# A minibinder for methionine–tRNA ligase

The target is a methionine–tRNA ligase from the Patescibacteria group, possibly a single domain of it. Its site combines lysine-bearing loops, an exposed strand and a hydrophobic patch.

Target sequence: MINIDDFAKVEIKVGLVTQAEDVEKSNKLIRLQVDFGKEELRTIFTGVRTFGYAPEDFTDKQFLFVTNLEPRKMMGEESQGMILAVDGQDKPFFVTAAGLPLGAKVS

Starting binder, 87 residues: SIVDGDKVYFEFGDGVEEYAYVFTKEEANKLVKVLKENPNASFEELAKLIREVLAEIFKENGEKMSKMSDKIMKFFIEELKEYLASQ

Co-folded model of the target and the binder:
């Protein structure tokens, strides 16, 4: 069981994927460029190619992202966040945020 | 894992919590040595030892290491077992 202060530590924000591409030499990774309404885009990786996802499933769409995780190493690059997902039986499903303000925080 | 010259590529995760490490063969060999020396160890013992070796590798490279969950550590251990078997 957690308290409200523990929950407040997690930052989840609306982001627009402006570009997505398969990662060279990877069997799993898709690289996302994500706009949170600030000047710099973030590079965020997800490893869902093995579930049948492709760049077009993300490009020009809005999702929820965890934005305050420690950066993670990805084939010599860094991932600056994590796409929020719901566990399905066979694959993760992403949480869409169509029409919501970029950078809006979930609470 | 993928081997390219002196580099070994490990990618693992559940798709959402995902990691993709690039190690030298020497570094990869340090990791699989844990498996060789502890064939009967529990997951908890292997995970502890592997986290220690990872921390040493990242420290030696001047890099920060994020901590993976135990769920994802199980995937990493399977990748290491596959790499060891391919040697």
């Amino acid at each position: 069981m957690i308290n409200i202060d523990d929950f407040a530590k997690v930052e989840i924000k609306v982001g627009l994927v402006t570009q997505a591409e398969d990662v060279e030499k990877s069997n799993k990774l898709i690289r996302l460029q994500v706009d949170f309404g600030k000047e710099e885009l973030r590079t965020i990786f997800t490893g869902v190619r093995t579930f049948g996802y492709a760049p077009e499933d993300f490009t020009d769409k809005q999702f929820l992202f965890v934005t305050n995780l420690e950066p993670r190493k990805m084939m010599g690059e860094e991932s600056q966040g994590m796409i929020l997902a719901v566990d399905g039986q066979d694959k993760p499903f992403f949480v869409t945020a169509a029409g919501l303000p970029l950078g809006a925080k979930v609470s | 894992s993928i081997v390219d010259g002196d580099k070994v590529y490990f990618e693992f995760g559940d798709g959402v919590e995902e990691y993709a490490y690039v190690f030298t063969k020497e570094e990869a060999n340090k990791l699989v040595k844990v498996l060789k020396e502890n064939p009967n160890a529990s997951f908890e013992e292997l995970a502890k030892l592997i986290r220690e070796v990872l921390a040493e590798i990242f420290k030696e490279n001047g890099e920060k290491m994020s901590k993976m969950s135990d769920k994802i550590m199980k995937f990493f251990i399977e990748e290491l077992k596959e790499y060891l078997a391919s040697q």

The binder meets this site mainly through three strands and nearby loops. Each candidate is built on the best design so far, the parent, and compared with it. All structures, gains and losses here are computed estimates, not measurements.

## The strands facing the target's lysines

The first candidate combines E18→Q, Y19→F and E63→N, and predicted affinity decreases sharply. In the parent, E18 and E63 form salt bridges with target K28 and K73, respectively, while Y19 lies against target R72. The candidate cannot be placed reliably, but neutralizing both acids is a plausible cause.

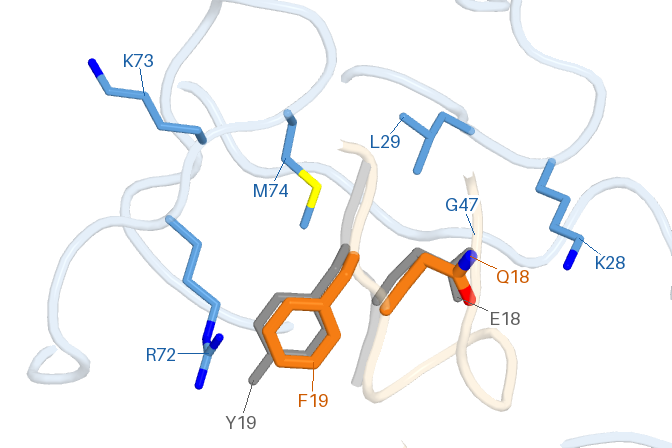
E18→Q and Y19→F, with old side chains gray and new ones orange, near target K28, R72 and K73 in blue. Each close-up shows one of several predicted models, with close polar atoms joined by dashes; only those that persist from model to model count as bonds in the text.

Together, E11→D, E18→W and Y21→F are computed to be very unfavorable. Binder E11 normally hydrogen-bonds to target S26 and the N27 backbone, and binder Y21 rests on target K73. No dependable complex emerges; aspartate may fall short of those partners, and tryptophan cannot replace the salt bridge to target K28.

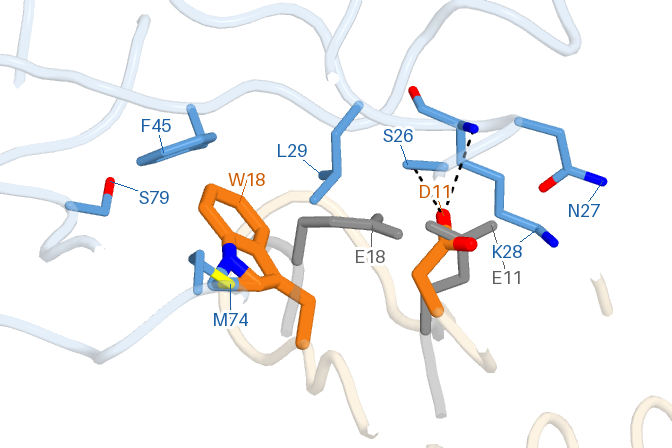
E11→D and E18→W beside target S26, N27 and K28.

With Y9→L, E11→L and S66→E, predicted binding is greatly reduced. The parent's Y9 leans on target M75, while its S66 only grazes the target. The new arrangement is uncertain, though leucine cannot supply the side-chain hydrogen bonds of binder E11.

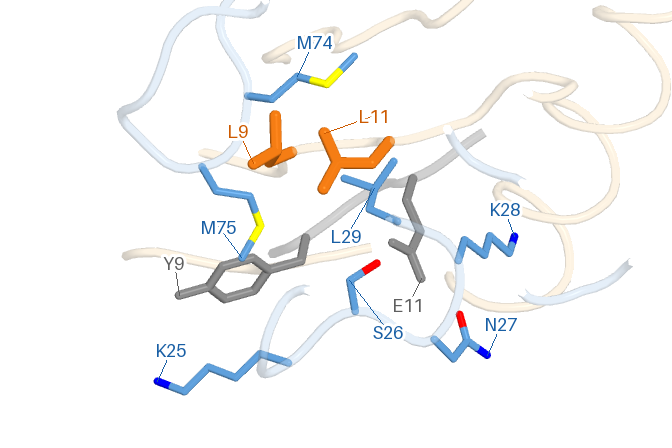
E11→L and Y9→L with target S26, N27 and M75.

The swaps Y9→R, F12→L and E63→D are predicted to be strongly deleterious. Binder F12 hardly engages the target, and the new contacts are unresolved. Arginine may be unwelcome near target K25, and the shorter acid may miss target K73.

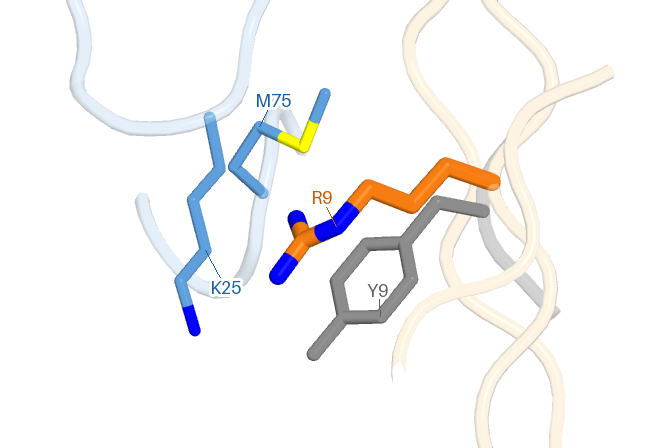
Y9→R near target K25 and M75.

## The hairpin turn and its flanks

Combining I2→F, D4→E and V16→D is predicted to impair binding severely. In the parent, I2 is peripheral, D4 pairs with target K25, and V16 sits against target M82, A85 and P92. Burying a charge in that hydrophobic patch would be costly, although there is no trustworthy structure to confirm this.

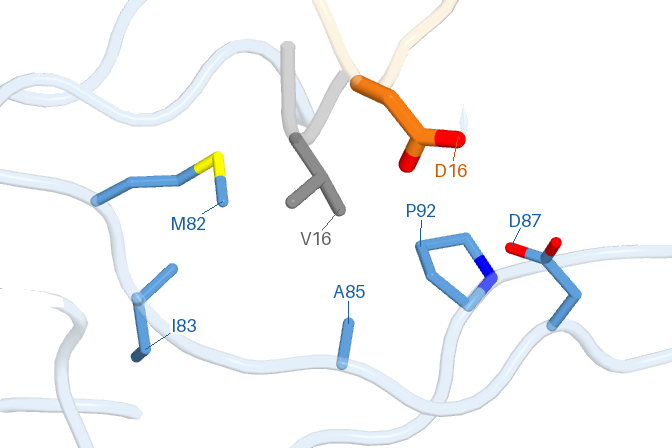
V16→D among target M82, A85 and P92.

For F12→M, G15→A and A20→F, predicted affinity decreases steeply. The backbone of binder G15 hydrogen-bonds to target T46 and G47, and that of binder A20 to target K73 and M75. The candidate finds no clear placement, perhaps because larger side chains prevent such close approaches.

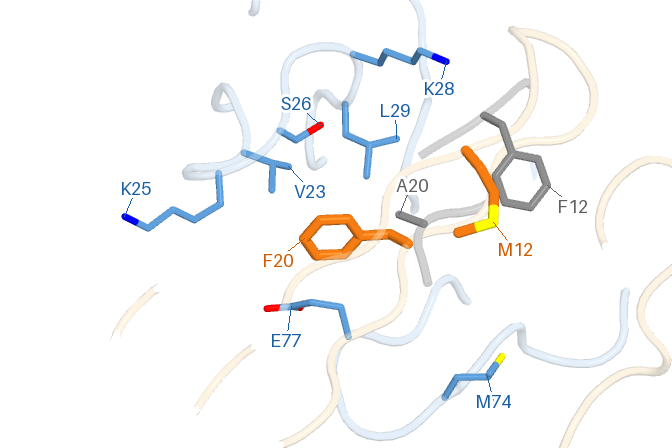
A20→F and F12→M near target K28, L29 and M74.

Next come I2→L, E18→D and Y19→G, and predicted binding is reduced. Binder L2 and Y9 gain packing against target K25. However, binder D18, while retaining contact with target G47 and R72, loses the salt bridge to K28, and binder G19 gives up the tyrosine's packing on R72. Binder G15 also loses its bond to target G47, and packing on target M82 and K73 thins. These losses seem to outweigh the peripheral gains.

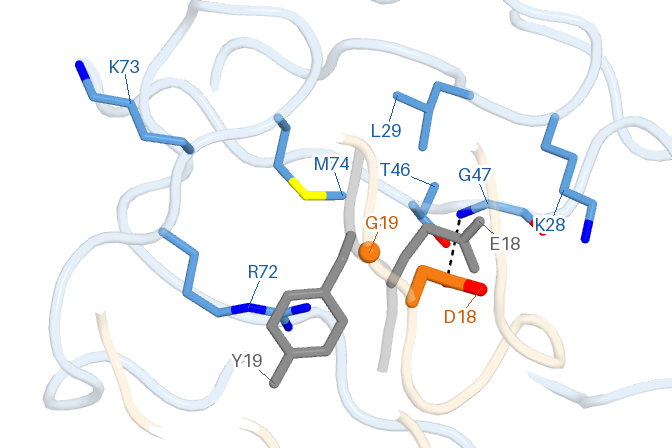
E18→D and Y19→G with target K28, G47 and R72.

A candidate carrying E11→W, D14→I and G15→Q is computed to be highly unfavorable. Binder D14 only brushes target F51 beforehand. With no reliable model of the complex, I suspect the loss of binder E11's hydrogen bonds or strain in the turn, where glycine allows unusual backbone angles.

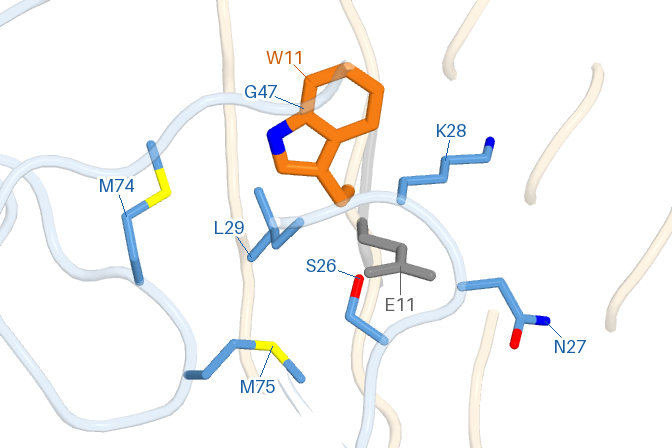
E11→W beside target S26, N27 and K28.

Predicted binding is much reduced by G13→S, K36→E and S66→L. The parent's G13 hydrogen-bonds through its backbone to target K28, whereas its helical K36 has no stable partner on the target. Serine might distort the approach to the turn, but the candidate's position is too uncertain to tell.

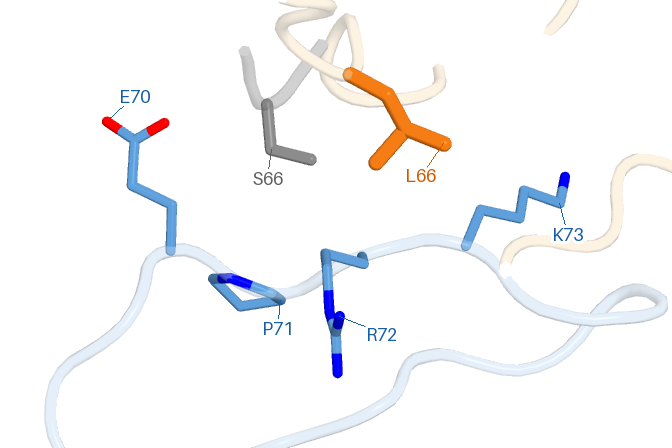
S66→L near target E70, P71 and R72.

## Around target K73 and the hydrophobic patch

The set I2→Y, V22→N and K67→R is predicted to improve binding. Binder Y2 now hydrogen-bonds to the backbone of target K25, which isoleucine scarcely reached. Binder N22 keeps valine's packing on target M75 and adds a hydrogen bond to K73, while binder R67 stays marginal. Either new polar contact could contribute, and all three swaps pass into the new parent.

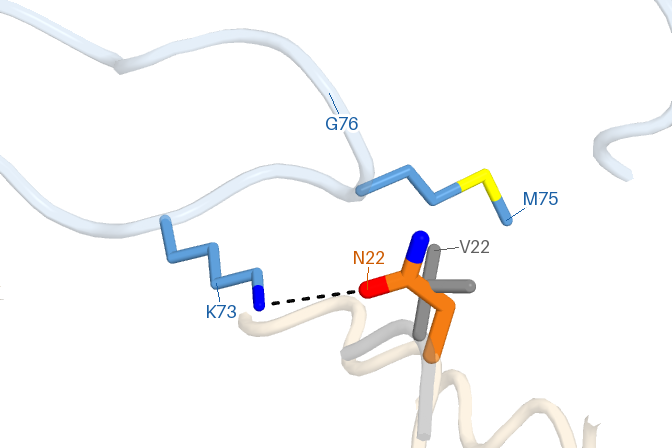
V22→N with target K73, M75 and G76.

With V16→I, Y21→F and R67→L, predicted affinity increases. Binder I16 retains target M82 and P92, picks up A85 and makes a backbone hydrogen bond to R72; its extra carbon may fill the patch better. Binder F21 still rests on target K73, and binder L67 has no lasting contact, but nearby M65 settles against target P71, K73 and E78. The hydrogen bonds from binder Y2 and N22 disappear, as does that from E11 to target N27. No swap can be credited alone, and this candidate becomes the parent.

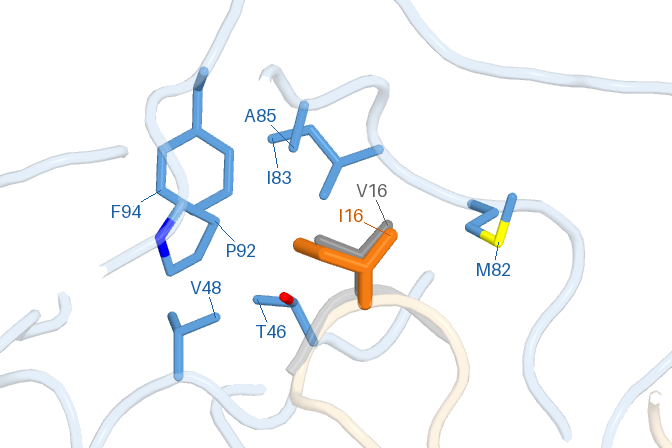
V16→I among target M82, A85 and P92.

Introducing G15→Y, F58→G and E63→Q is predicted to be severely deleterious. In the parent, F58 packs against target K73 and E63 pairs with its charge. No convincing complex forms, plausibly because the swaps remove both ring and charge, loosen a helix and crowd the turn.

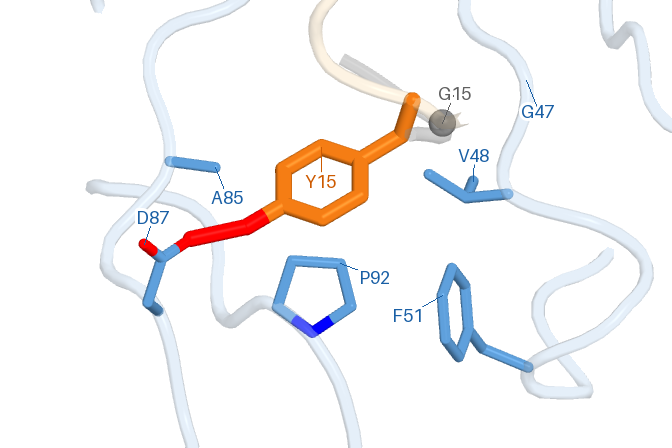
G15→Y near target G47, V48 and F51.

The combination Y9→M, G15→T and A20→M is computed to be strongly unfavorable. It removes a ring from target M75 and enlarges two small binder residues whose backbones bond to the target. The resulting geometry is unclear, but crowding would fit the other swaps at binder positions 15 and 20.

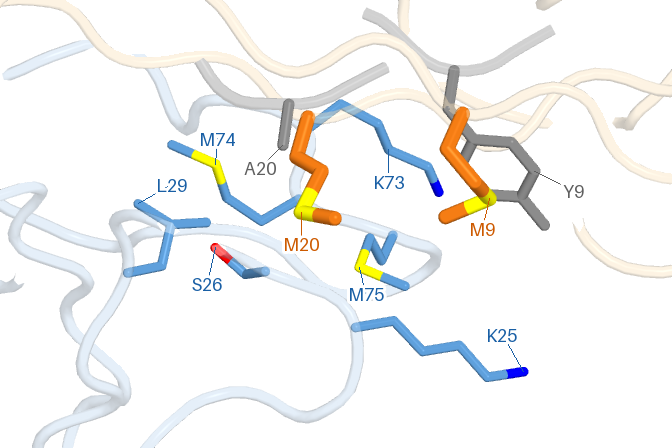
A20→M and Y9→M beside target K73, M74 and M75.

## The loop beside target P71

Predicted affinity decreases markedly with E17→I, F21→L and M65→A. Binder E17 contributes little direct contact, whereas F21 and M65 both flank target K73. Smaller side chains may uncover that lysine's aliphatic stem, though the candidate cannot be positioned with confidence.

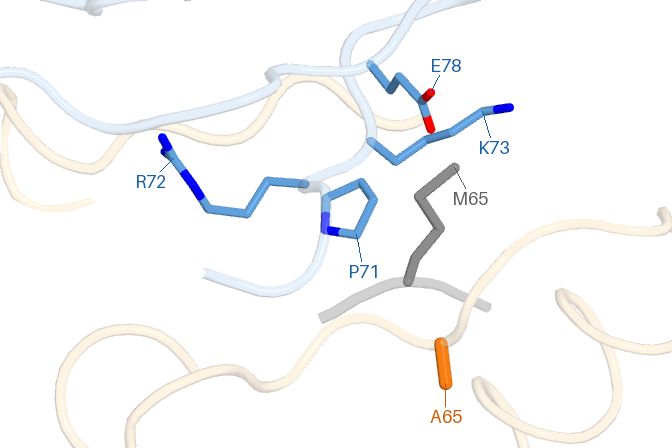
M65→A, laid onto the parent's pose, with target P71, K73 and E78.

Making A20→D, N22→V and S66→L is predicted to impair binding greatly. In this parent, S66 shares a backbone hydrogen bond with target P71 and lies against R72. The new contacts are undetermined. Valine was accommodated at binder position 22 originally, so suspicion falls on leucine in the loop or aspartate against target M74 and M75.

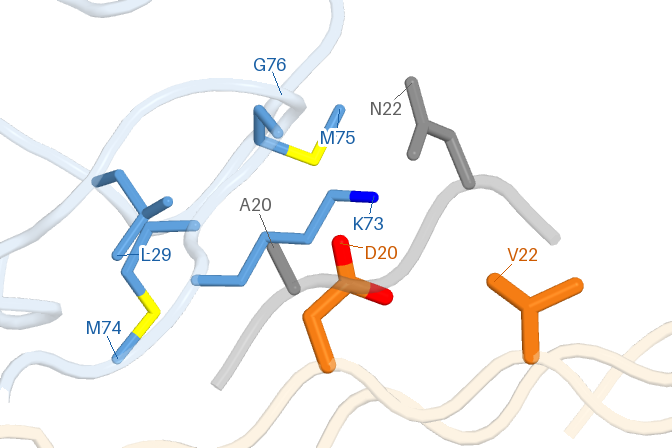
A20→D and N22→V near target K73, M74 and M75.

With Y2→Q, I16→M and S66→K, predicted binding is sharply reduced. Binder Q2 remains peripheral, M16 extends to target I83 and F94, and binder K66 trades target P71 and R72 for E70. Binder E11 regains its bond to target N27, but binder E18 stops packing on target K28, and binder A20 loses its backbone bonds to target K73 and M75. Wider hydrophobic contact apparently cannot compensate for lost strand pairing.

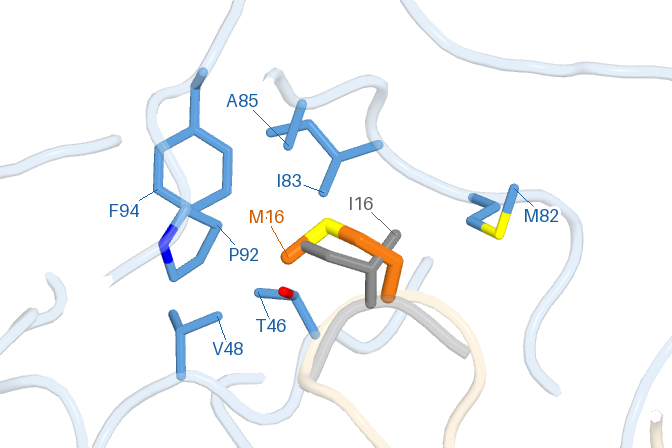
I16→M among target M82, I83, P92 and F94.

## The assembled interface

The best design comes from the eleventh candidate and carries I2→Y, V16→I, Y21→F, V22→N and K67→L. Its predicted binding is greatly improved over the start.

Final sequence: SYVDGDKVYFEFGDGIEEYAFNFTKEEANKLVKVLKENPNASFEELAKLIREVLAEIFKENGEKMSLMSDKIMKFFIEELKEYLASQ

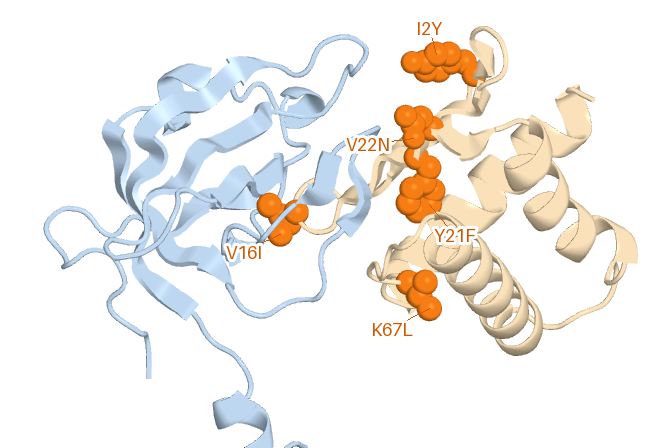
The final complex, with the target pale blue, the binder pale orange and side chains that differ from the start as orange spheres.

Because the swaps always come in groups, preferences at single positions are inferences. The predictions favor a binder that brings its backbone close to the target, with glycines at 13 and 15 and alanine at 20. They favor acids facing the lysines: binder D4, E18 and E63 opposite target K25, K28 and K73, respectively, with binder E11 bonding to target S26.

For packing, they favor isoleucine at binder position 16 on the hydrophobic patch, and tyrosines at 9 and 19 against target M75 and R72. Binder F21, F58 and M65 surround target K73, with a small serine at binder position 66. They argue against shortening or neutralizing the glutamates, placing charge on the hydrophobic patch, and adding bulk where the backbones meet.